Researcher: An arginine projects from a helix of our target, a DUF6471 domain-containing protein from Pseudomonadota, into a cluster of charged and aromatic residues on an antibody Fv.

The target is: MRNNANFISNLATHVYSDDWSEKAANKLKAELRLSGVGYGELVTRLAQIGVEDTYKGVATKITRGRFTFAFFMQCMKALGKNEVRLD

The starting Fv is: VH: QVQLQQSGPRLVRPSQTLSLTCAISGDSISKSFADYSWIRQSPSRGLEWLGRTFYYRRWINDYAVSVKSRITVNPDTSRNQFTLQLNSVTPEDTALYYCAREASISDVGFGEHFLYWGQGTLVTVSS VL: QSALTQPASVSGSPGQSITISCTGTSSEVEDDYEVNWYQQHPDKAPKVLLYEDDERASGVSSRFSGSKSGNTASLTISGLQAEDQADYHCSSLGRRFQYVFGGGTKLTVL

Predicted starting complex, target first:
């Protein structure tokens, strides 16, 4: 009982998104830097796979870290990546 | 209140290596997820971004094409600092050198710009 | 050549408005891009004024405003004051996620 209550409390603490938003932003930015792909080039590549966006649209989503997983997958496809480590 | 404090010699002879250090306080280089860059300024070329180090699974460097063959930027997590080494310097490398850190998502006014700057170090390359 | 082109100098009188331009070329910057503006007083490090074309950094007076039309960004300083005399640099995240800077503009307040 006591351990279960602390476990649930700790899980609730882990669902706050600000730390995770920063991790997501940093991960996607790092993948772009490693590929040498800036936000403008990313917009061009996304358009080539049928995804419409703007420079400000991608830059905002990426720097805020609040993009969808679908958007992340689209970016990985635009970078030609078949796998991504989560660590 | 992130602060960057620079140190290093102000006079370097041609063909030698220019070495500068940037010490960080108010933040941890291993936890910030920000880029740590070196930027220099000369009357003839203005401000010029030289390169950065950042952590992604390992420490990664990214250098401007103009200096890529001669530059190394090294993090030192134990001293919470990072260094610039520029090899084979000539008088054209005489400049005011700055270290700088990008704004991060946790900063007011975050985005793709340099929010924190060191005080600058004027390095003269001459015989 | 700088990837971003700025006038070398501009001048104005106290109380006037002045504008500093920053024009990107397609060879060094992305096809679409955002501009940052830095102010630098003598013997001081640059300090960011504006980012994302028109967002003011914390503590920056509303006398500083930014705009962008096509490949030309503009910094406008209204109500010019003696303390505004400084160098002004535009900057952008260029191709390959590498930063580029304009050549700088020296503002003289007469």
């Amino acid at each position: 009982m006591r351990n279960n209550a602390n476990f649930i409390s700790n899980l609730a603490t882990h669902v706050y998104s600000d730390d995770w938003s920063e991790k997501a932003a940093n991960k996607l930015k790092a993948e772009l830097r490693l590929s040498g792909v800036g936000y403008g080039e990313l917009v061009t590549r996304l358009a080539q796979i049928g995804v419409e966006d703007t420079y400000k649209g991608v830059a905002t989503k990426i720097t805020r870290g609040r993009f969808t997983f679908a958007f992340f997958m689209q970016c990985m496809k635009a970078l030609g990546k078949n796998e991504v480590r989560l660590d | 209140q992130v602060q960057l404090q620079q140190s290093g010699p102000r006079l370097v002879r041609p063909s030698q290596t220019l070495s500068l250090t940037c010490a960080i306080s108010g933040d941890s280089i291993s936890k910030s997820f920000a880029d740590y860059s070196w930027i220099r300024q000369s009357p003839s070329r203005g401000l010029e971004w030289l390169g950065r180090t950042f952590y992604y699974r390992r420490w990664i460097n990214d250098y401007a094409v103009s200096v890529k063959s001669r530059i190394t930027v090294n993090p030192d997590t134990s001293r919470n600092q990072f260094t610039l080494q520029l090899n084979s310097v000539t008088p054209e490398d005489t400049a005011l050198y700055y270290c700088a850190r990008e704004a991060s998502i946790s900063d007011v006014g975050f985005g793709e710009h340099f929010l924190y700057w060191g005080q600058g170090t004027l390095v003269t390359v001459s015989s | 050549q700088s990837a971003l082109t700025q006038p070398a100098s501009v001048s104005g009188s106290p109380g006037q408005s002045i504008t500093i331009s920053c024009t990107g070329t397609s060879s060094e910057v992305e096809d679409d891009y955002e501009v940052n503006w830095y102010q630098q007083h003598p013997d001081k490090a640059p300090k960011v004024l504006l980012y994302e074309d028109d967002e003011r950094a914390s503590g920056v007076s509303s006398r500083f405003s930014g705009s962008k039309s096509g490949n030309t960004a503009s910094l406008t300083i209204s109500g010019l004051q003696a303390e505004d005399q400084a160098d002004y640099h535009c900057s952008s995240l260029g191709r390959r996620f590498q930063y580029v800077f304009g050549g700088g503009t020296k503002l003289t307040v007469l």

Numbering is sequential along each chain, without an antibody scheme.

Modeller: That is target Arg33. Every structure and binding effect we discuss is computed rather than measured. Each candidate is compared with the reference, the best design so far.

Researcher: What does heavy-chain Ile105Tyr do in CDR-H3?

Modeller: It is computed to be about neutral. Tyrosine keeps isoleucine's packing against target Ser21, Glu22 and Arg64 and adds a hydrogen bond to the Arg64 backbone, while heavy-chain Glu112 loses contact with target Thr63.

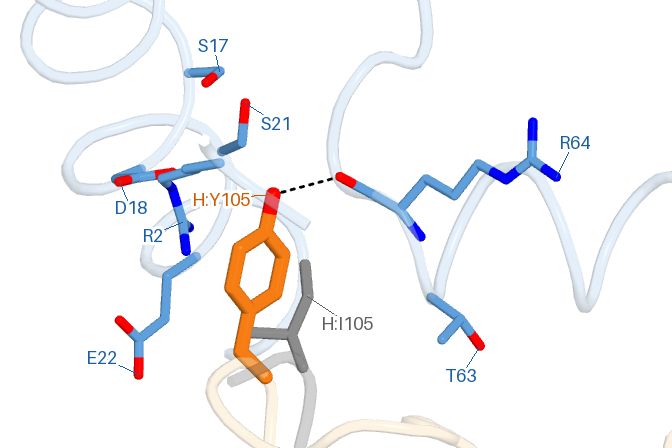
Heavy-chain Ile105Tyr, with the old side chain gray, the new one orange, and target residues including Ser21, Glu22 and Arg64 blue. These views use one predicted model apiece and draw its polar contacts as dashes; the text counts only contacts that most of the models share.

Researcher: And heavy-chain Phe33Met, in CDR-H1?

Modeller: It is level by the score. Flexible methionine reaches target Lys23 as well as phenylalanine's partners, Glu22 and Asn26, but heavy-chain Glu102 loses its salt bridge to target Lys29.

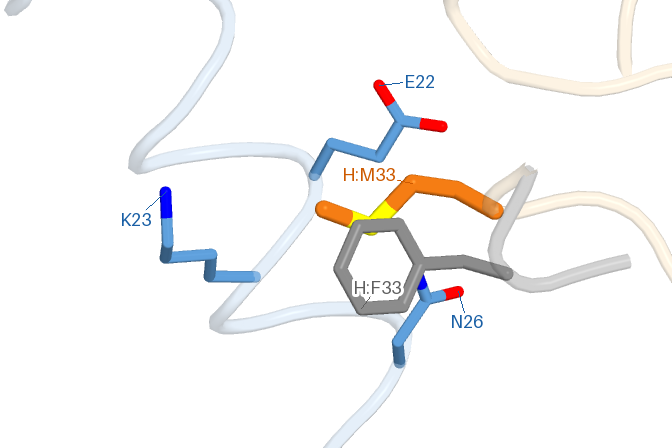
Heavy-chain Phe33Met beside target Glu22, Lys23 and Asn26.

Researcher: How does heavy-chain Arg57Gly fare in CDR-H2?

Modeller: The calculation shows no real preference. Glycine gives up salt bridges to target Glu31 and Asp87, but also removes a positive charge near target Lys27 and Arg85. These effects may cancel, and light-chain Arg95 gains a bridge to target Glu41.

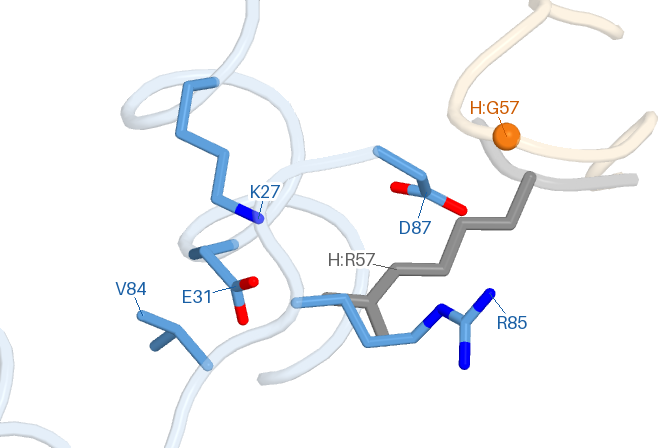
Heavy-chain Arg57Gly with target Lys27, Glu31, Arg85 and Asp87.

Researcher: What about its neighbor, heavy-chain Tyr56Val?

Modeller: That candidate is a poorer predicted binder. Tyrosine hydrogen-bonds to target Lys27 and Glu31 and lies against Ala30 and Leu34. Valine keeps only Ala30, probably lacking the reach and hydroxyl that suit this helix face.

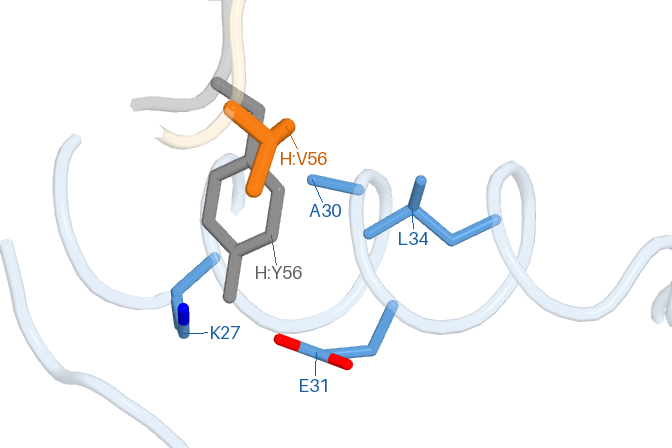
Heavy-chain Tyr56Val facing target Lys27, Ala30, Glu31 and Leu34.

Researcher: And heavy-chain Phe33Ser?

Modeller: It is a comparable predicted binder. Serine trades the ring's contact with target Glu22 for a hydrogen bond to Asn26, suggesting that bulk is optional here.

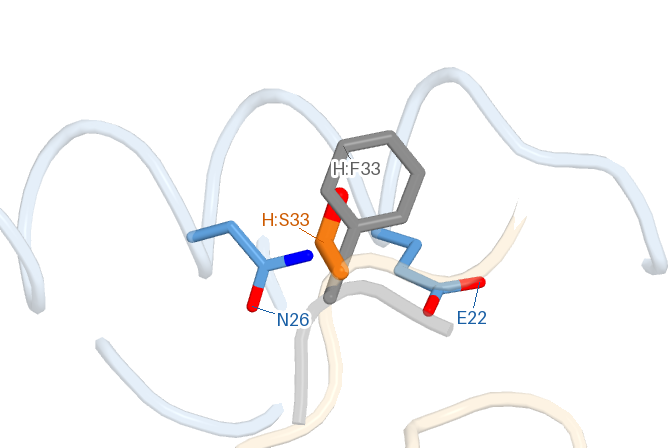
Heavy-chain Phe33Ser near target Glu22 and Asn26.

Researcher: What happens with light-chain Glu34Leu, in CDR-L1?

Modeller: The calculation favors it, so it becomes the reference. Glutamate rests against target Tyr55 and forms a salt bridge with Lys56, whereas leucine packs against both. A nonpolar side chain may suit the ring and lysine's hydrocarbon stem, and costs less to remove from water. The predicted gain comes despite heavy-chain Glu102 losing bridges to target Lys29 and Arg33.

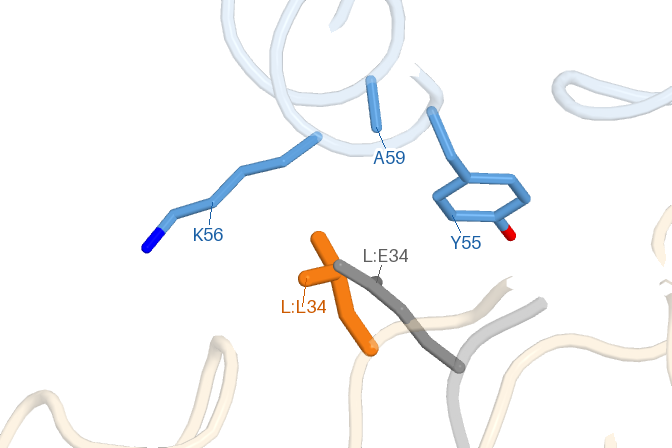
Light-chain Glu34Leu with target Tyr55, Lys56 and Ala59.

Researcher: How about light-chain Glu52Tyr, in CDR-L2?

Modeller: By the score, little changes. A salt bridge to target Arg64 gives way to packing against Lys56 and Thr60 and a hydrogen bond to Thr63. Elsewhere, light-chain Asp54 gains a bridge to target Lys56, and heavy-chain Glu112 loses one to target Lys29.

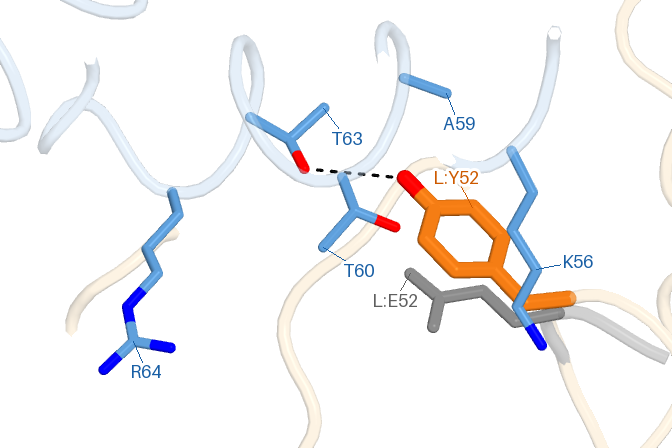
Light-chain Glu52Tyr among target Lys56, Thr60, Thr63 and Arg64.

Researcher: What does heavy-chain Asp35His do in CDR-H1?

Modeller: It is computed to be unfavorable. Aspartate's salt bridge with target Arg33 becomes a hydrogen bond, and heavy-chain Arg52 no longer lies against that arginine. Histidine, being mostly uncharged, probably compensates the positive charge less well.

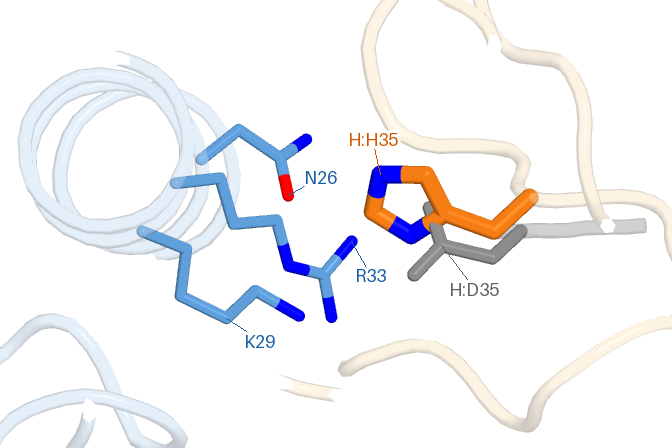
Heavy-chain Asp35His beside target Asn26, Lys29 and Arg33.

Researcher: And heavy-chain Arg52Gly, in CDR-H2?

Modeller: The calculation disfavors it. Arginine packs against target Arg33 despite their like charges, while glycine makes no lasting contact. Arginines can stack when acids are nearby, so the packing may outweigh the repulsion. Glycine could also loosen the loop.

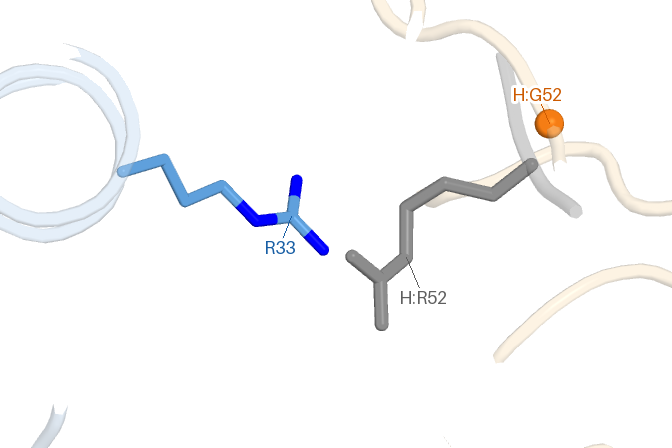
Heavy-chain Arg52Gly next to target Arg33.

Researcher: Where does light-chain Glu52Asn land?

Modeller: About even by the score. Asparagine drops the salt bridge to target Arg64 and only grazes Lys56. Light-chain Asp54 again pairs with that lysine, perhaps compensating.

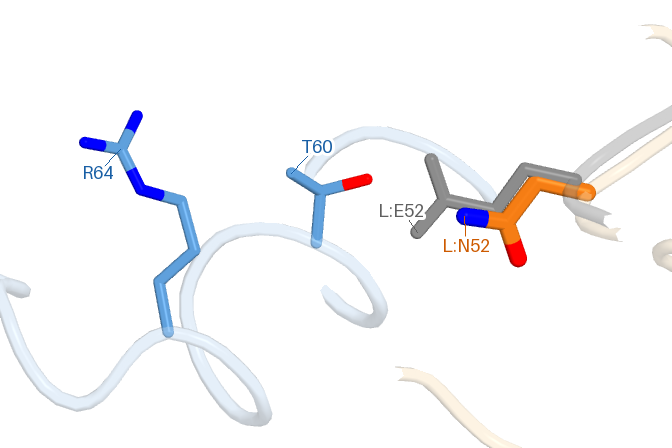
Light-chain Glu52Asn with target Thr60 and Arg64.

Researcher: What about light-chain Tyr99Trp, in CDR-L3?

Modeller: This candidate is superior by the score and becomes the reference. Neither residue touches the target consistently, so the contacts do not explain the result.

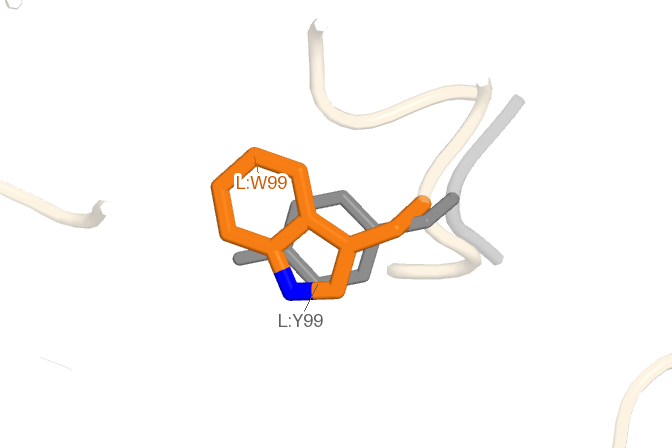
Light-chain Tyr99Trp, with no target residue close enough to draw.

Researcher: And light-chain Leu93Glu, in the same loop?

Modeller: It is neither favored nor disfavored by the calculation. Leucine sits against target Tyr39, while glutamate merely brushes Arg33, Tyr39 and Tyr55. That packing seems dispensable.

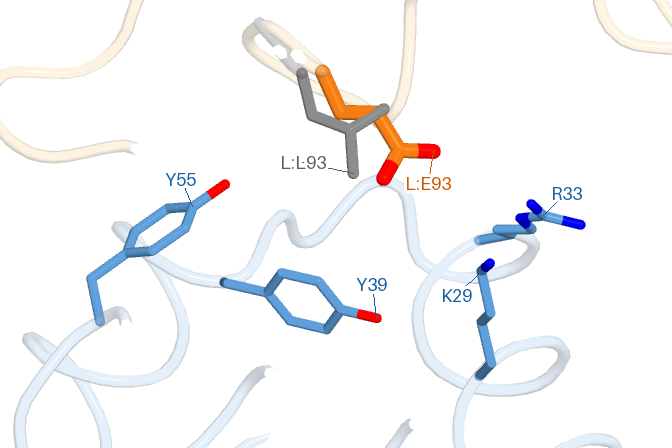
Light-chain Leu93Glu near target Arg33, Tyr39 and Tyr55.

Researcher: How does light-chain Tyr33Ala + Arg96Lys fare?

Modeller: It is a better predicted binder, and both mutations enter the reference. In CDR-L1, alanine settles against target Tyr55, which tyrosine hardly reaches. In CDR-L3, lysine turns arginine's glancing contact with target Gly36 into a hydrogen bond to its backbone. Light-chain Asp54 also gains a bridge to target Lys56, though light-chain Glu30 loses a hydrogen bond to target Gly40. The fit may be closer, but neither mutation can be credited alone.

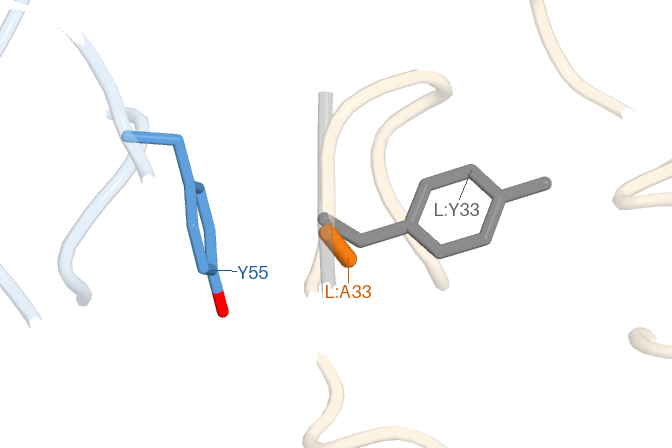
Light-chain Tyr33Ala beside target Tyr55.

Researcher: What does heavy-chain Phe33Tyr change?

Modeller: Its computed effect is negligible. Both rings meet target Glu22, Lys23 and Asn26, and the hydroxyl adds no hydrogen bond to the target.

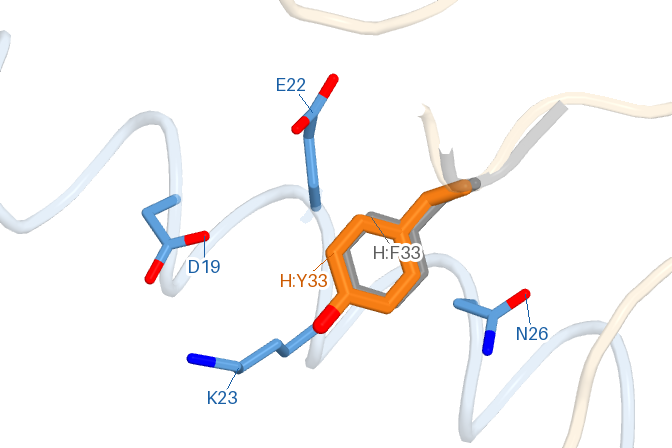
Heavy-chain Phe33Tyr with target Glu22, Lys23 and Asn26.

Researcher: And heavy-chain Arg57Leu + light-chain Lys96Tyr?

Modeller: The pair roughly ties with the reference by the score. Leucine packs against target Arg85 and Asp87, shedding arginine's polar bonds along with its like-charge neighbors. Tyrosine loses the hydrogen bond to target Gly36. Opposing effects could be hidden here.

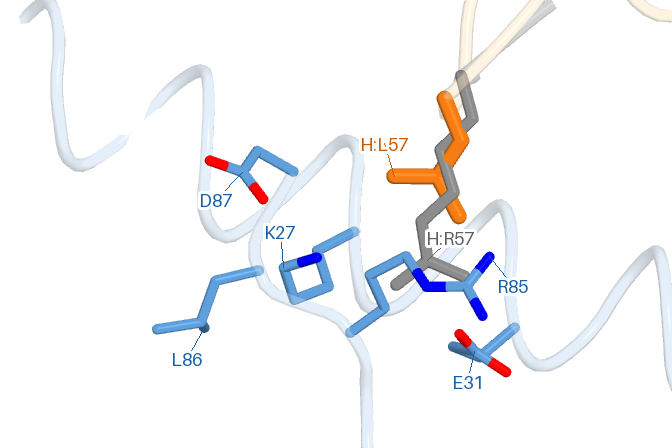
Heavy-chain Arg57Leu near target Lys27, Glu31, Arg85 and Asp87.

Researcher: How about light-chain Glu30Gln, in CDR-L1?

Modeller: That gives a similar predicted binder. Either side chain rests against target Gly40, so the charge appears to matter little.

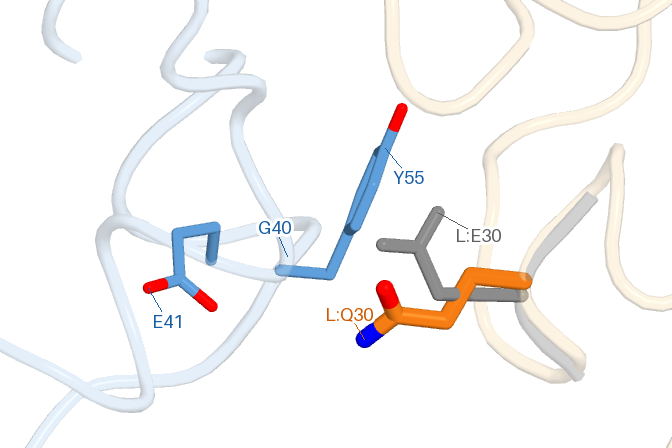
Light-chain Glu30Gln with target Gly40, Glu41 and Tyr55.

Researcher: What happens with heavy-chain Glu112Trp, in CDR-H3?

Modeller: It is inferior by the score. Glutamate forms a salt bridge with target Lys29, hydrogen-bonds to Tyr39, and packs against Tyr39 and Thr63. Tryptophan keeps none of this, presumably because it is bulky and uncharged.

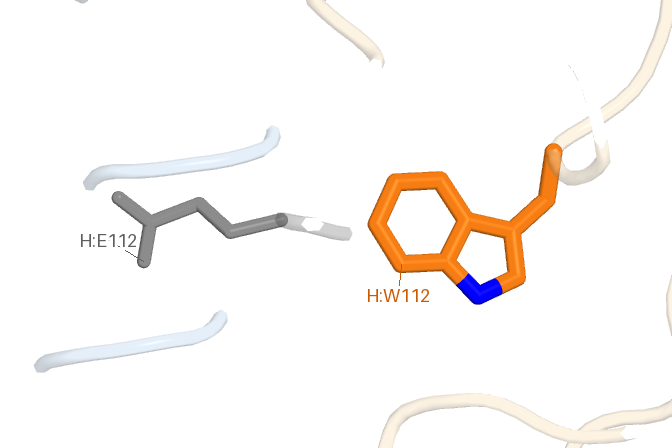
Heavy-chain Glu112Trp, with the old binder laid onto the new pose and no target residue close enough to draw.

Researcher: Which design comes out best overall?

Modeller: The one carrying light-chain Tyr33Ala + Glu34Leu + Arg96Lys + Tyr99Trp, with the heavy chain unchanged. It is a far better predicted binder than the start, and its interface is modelled with confidence.

Its sequence is: VH: QVQLQQSGPRLVRPSQTLSLTCAISGDSISKSFADYSWIRQSPSRGLEWLGRTFYYRRWINDYAVSVKSRITVNPDTSRNQFTLQLNSVTPEDTALYYCAREASISDVGFGEHFLYWGQGTLVTVSS VL: QSALTQPASVSGSPGQSITISCTGTSSEVEDDALVNWYQQHPDKAPKVLLYEDDERASGVSSRFSGSKSGNTASLTISGLQAEDQADYHCSSLGRKFQWVFGGGTKLTVL

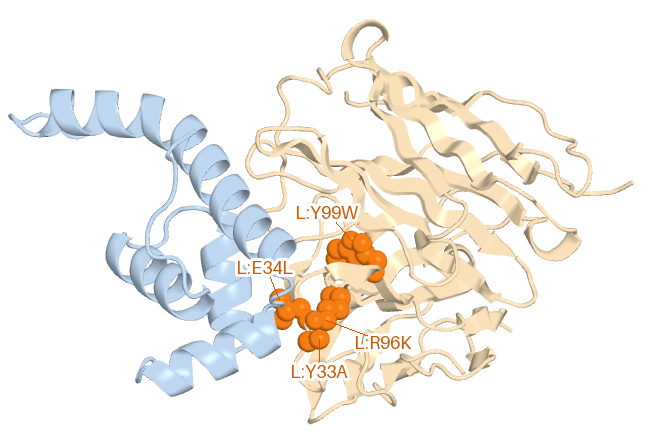
The whole final complex, with the target pale blue, the binder pale orange, and side chains that differ from the start as orange spheres.

Researcher: So what does this target want from a binder?

Modeller: The predictions favor keeping four heavy-chain side chains: acidic Asp35 and the long Arg52 at target Arg33, aromatic Tyr56 with its hydroxyl at target Lys27 and Glu31, and acidic Glu112 at target Lys29 and Tyr39.

On the light chain, they favor nonpolar Leu34 against target Tyr55 and Lys56, small Ala33 together with hydrogen-bonding Lys96, and Trp99, for unclear reasons. Light-chain Phe97 also packs broadly, including against target Arg33 and Tyr39, although no mutation tests it.

Heavy-chain positions 33, 57 and 105 and light-chain positions 30, 52 and 93 tolerate the substitutions tried, so an extra hydrogen bond or a lost salt bridge need not shift predicted binding. The changes to avoid are on the heavy chain: replacing Asp35 or Glu112 with a ring, shrinking Tyr56, or stripping away Arg52 merely because it faces a like charge.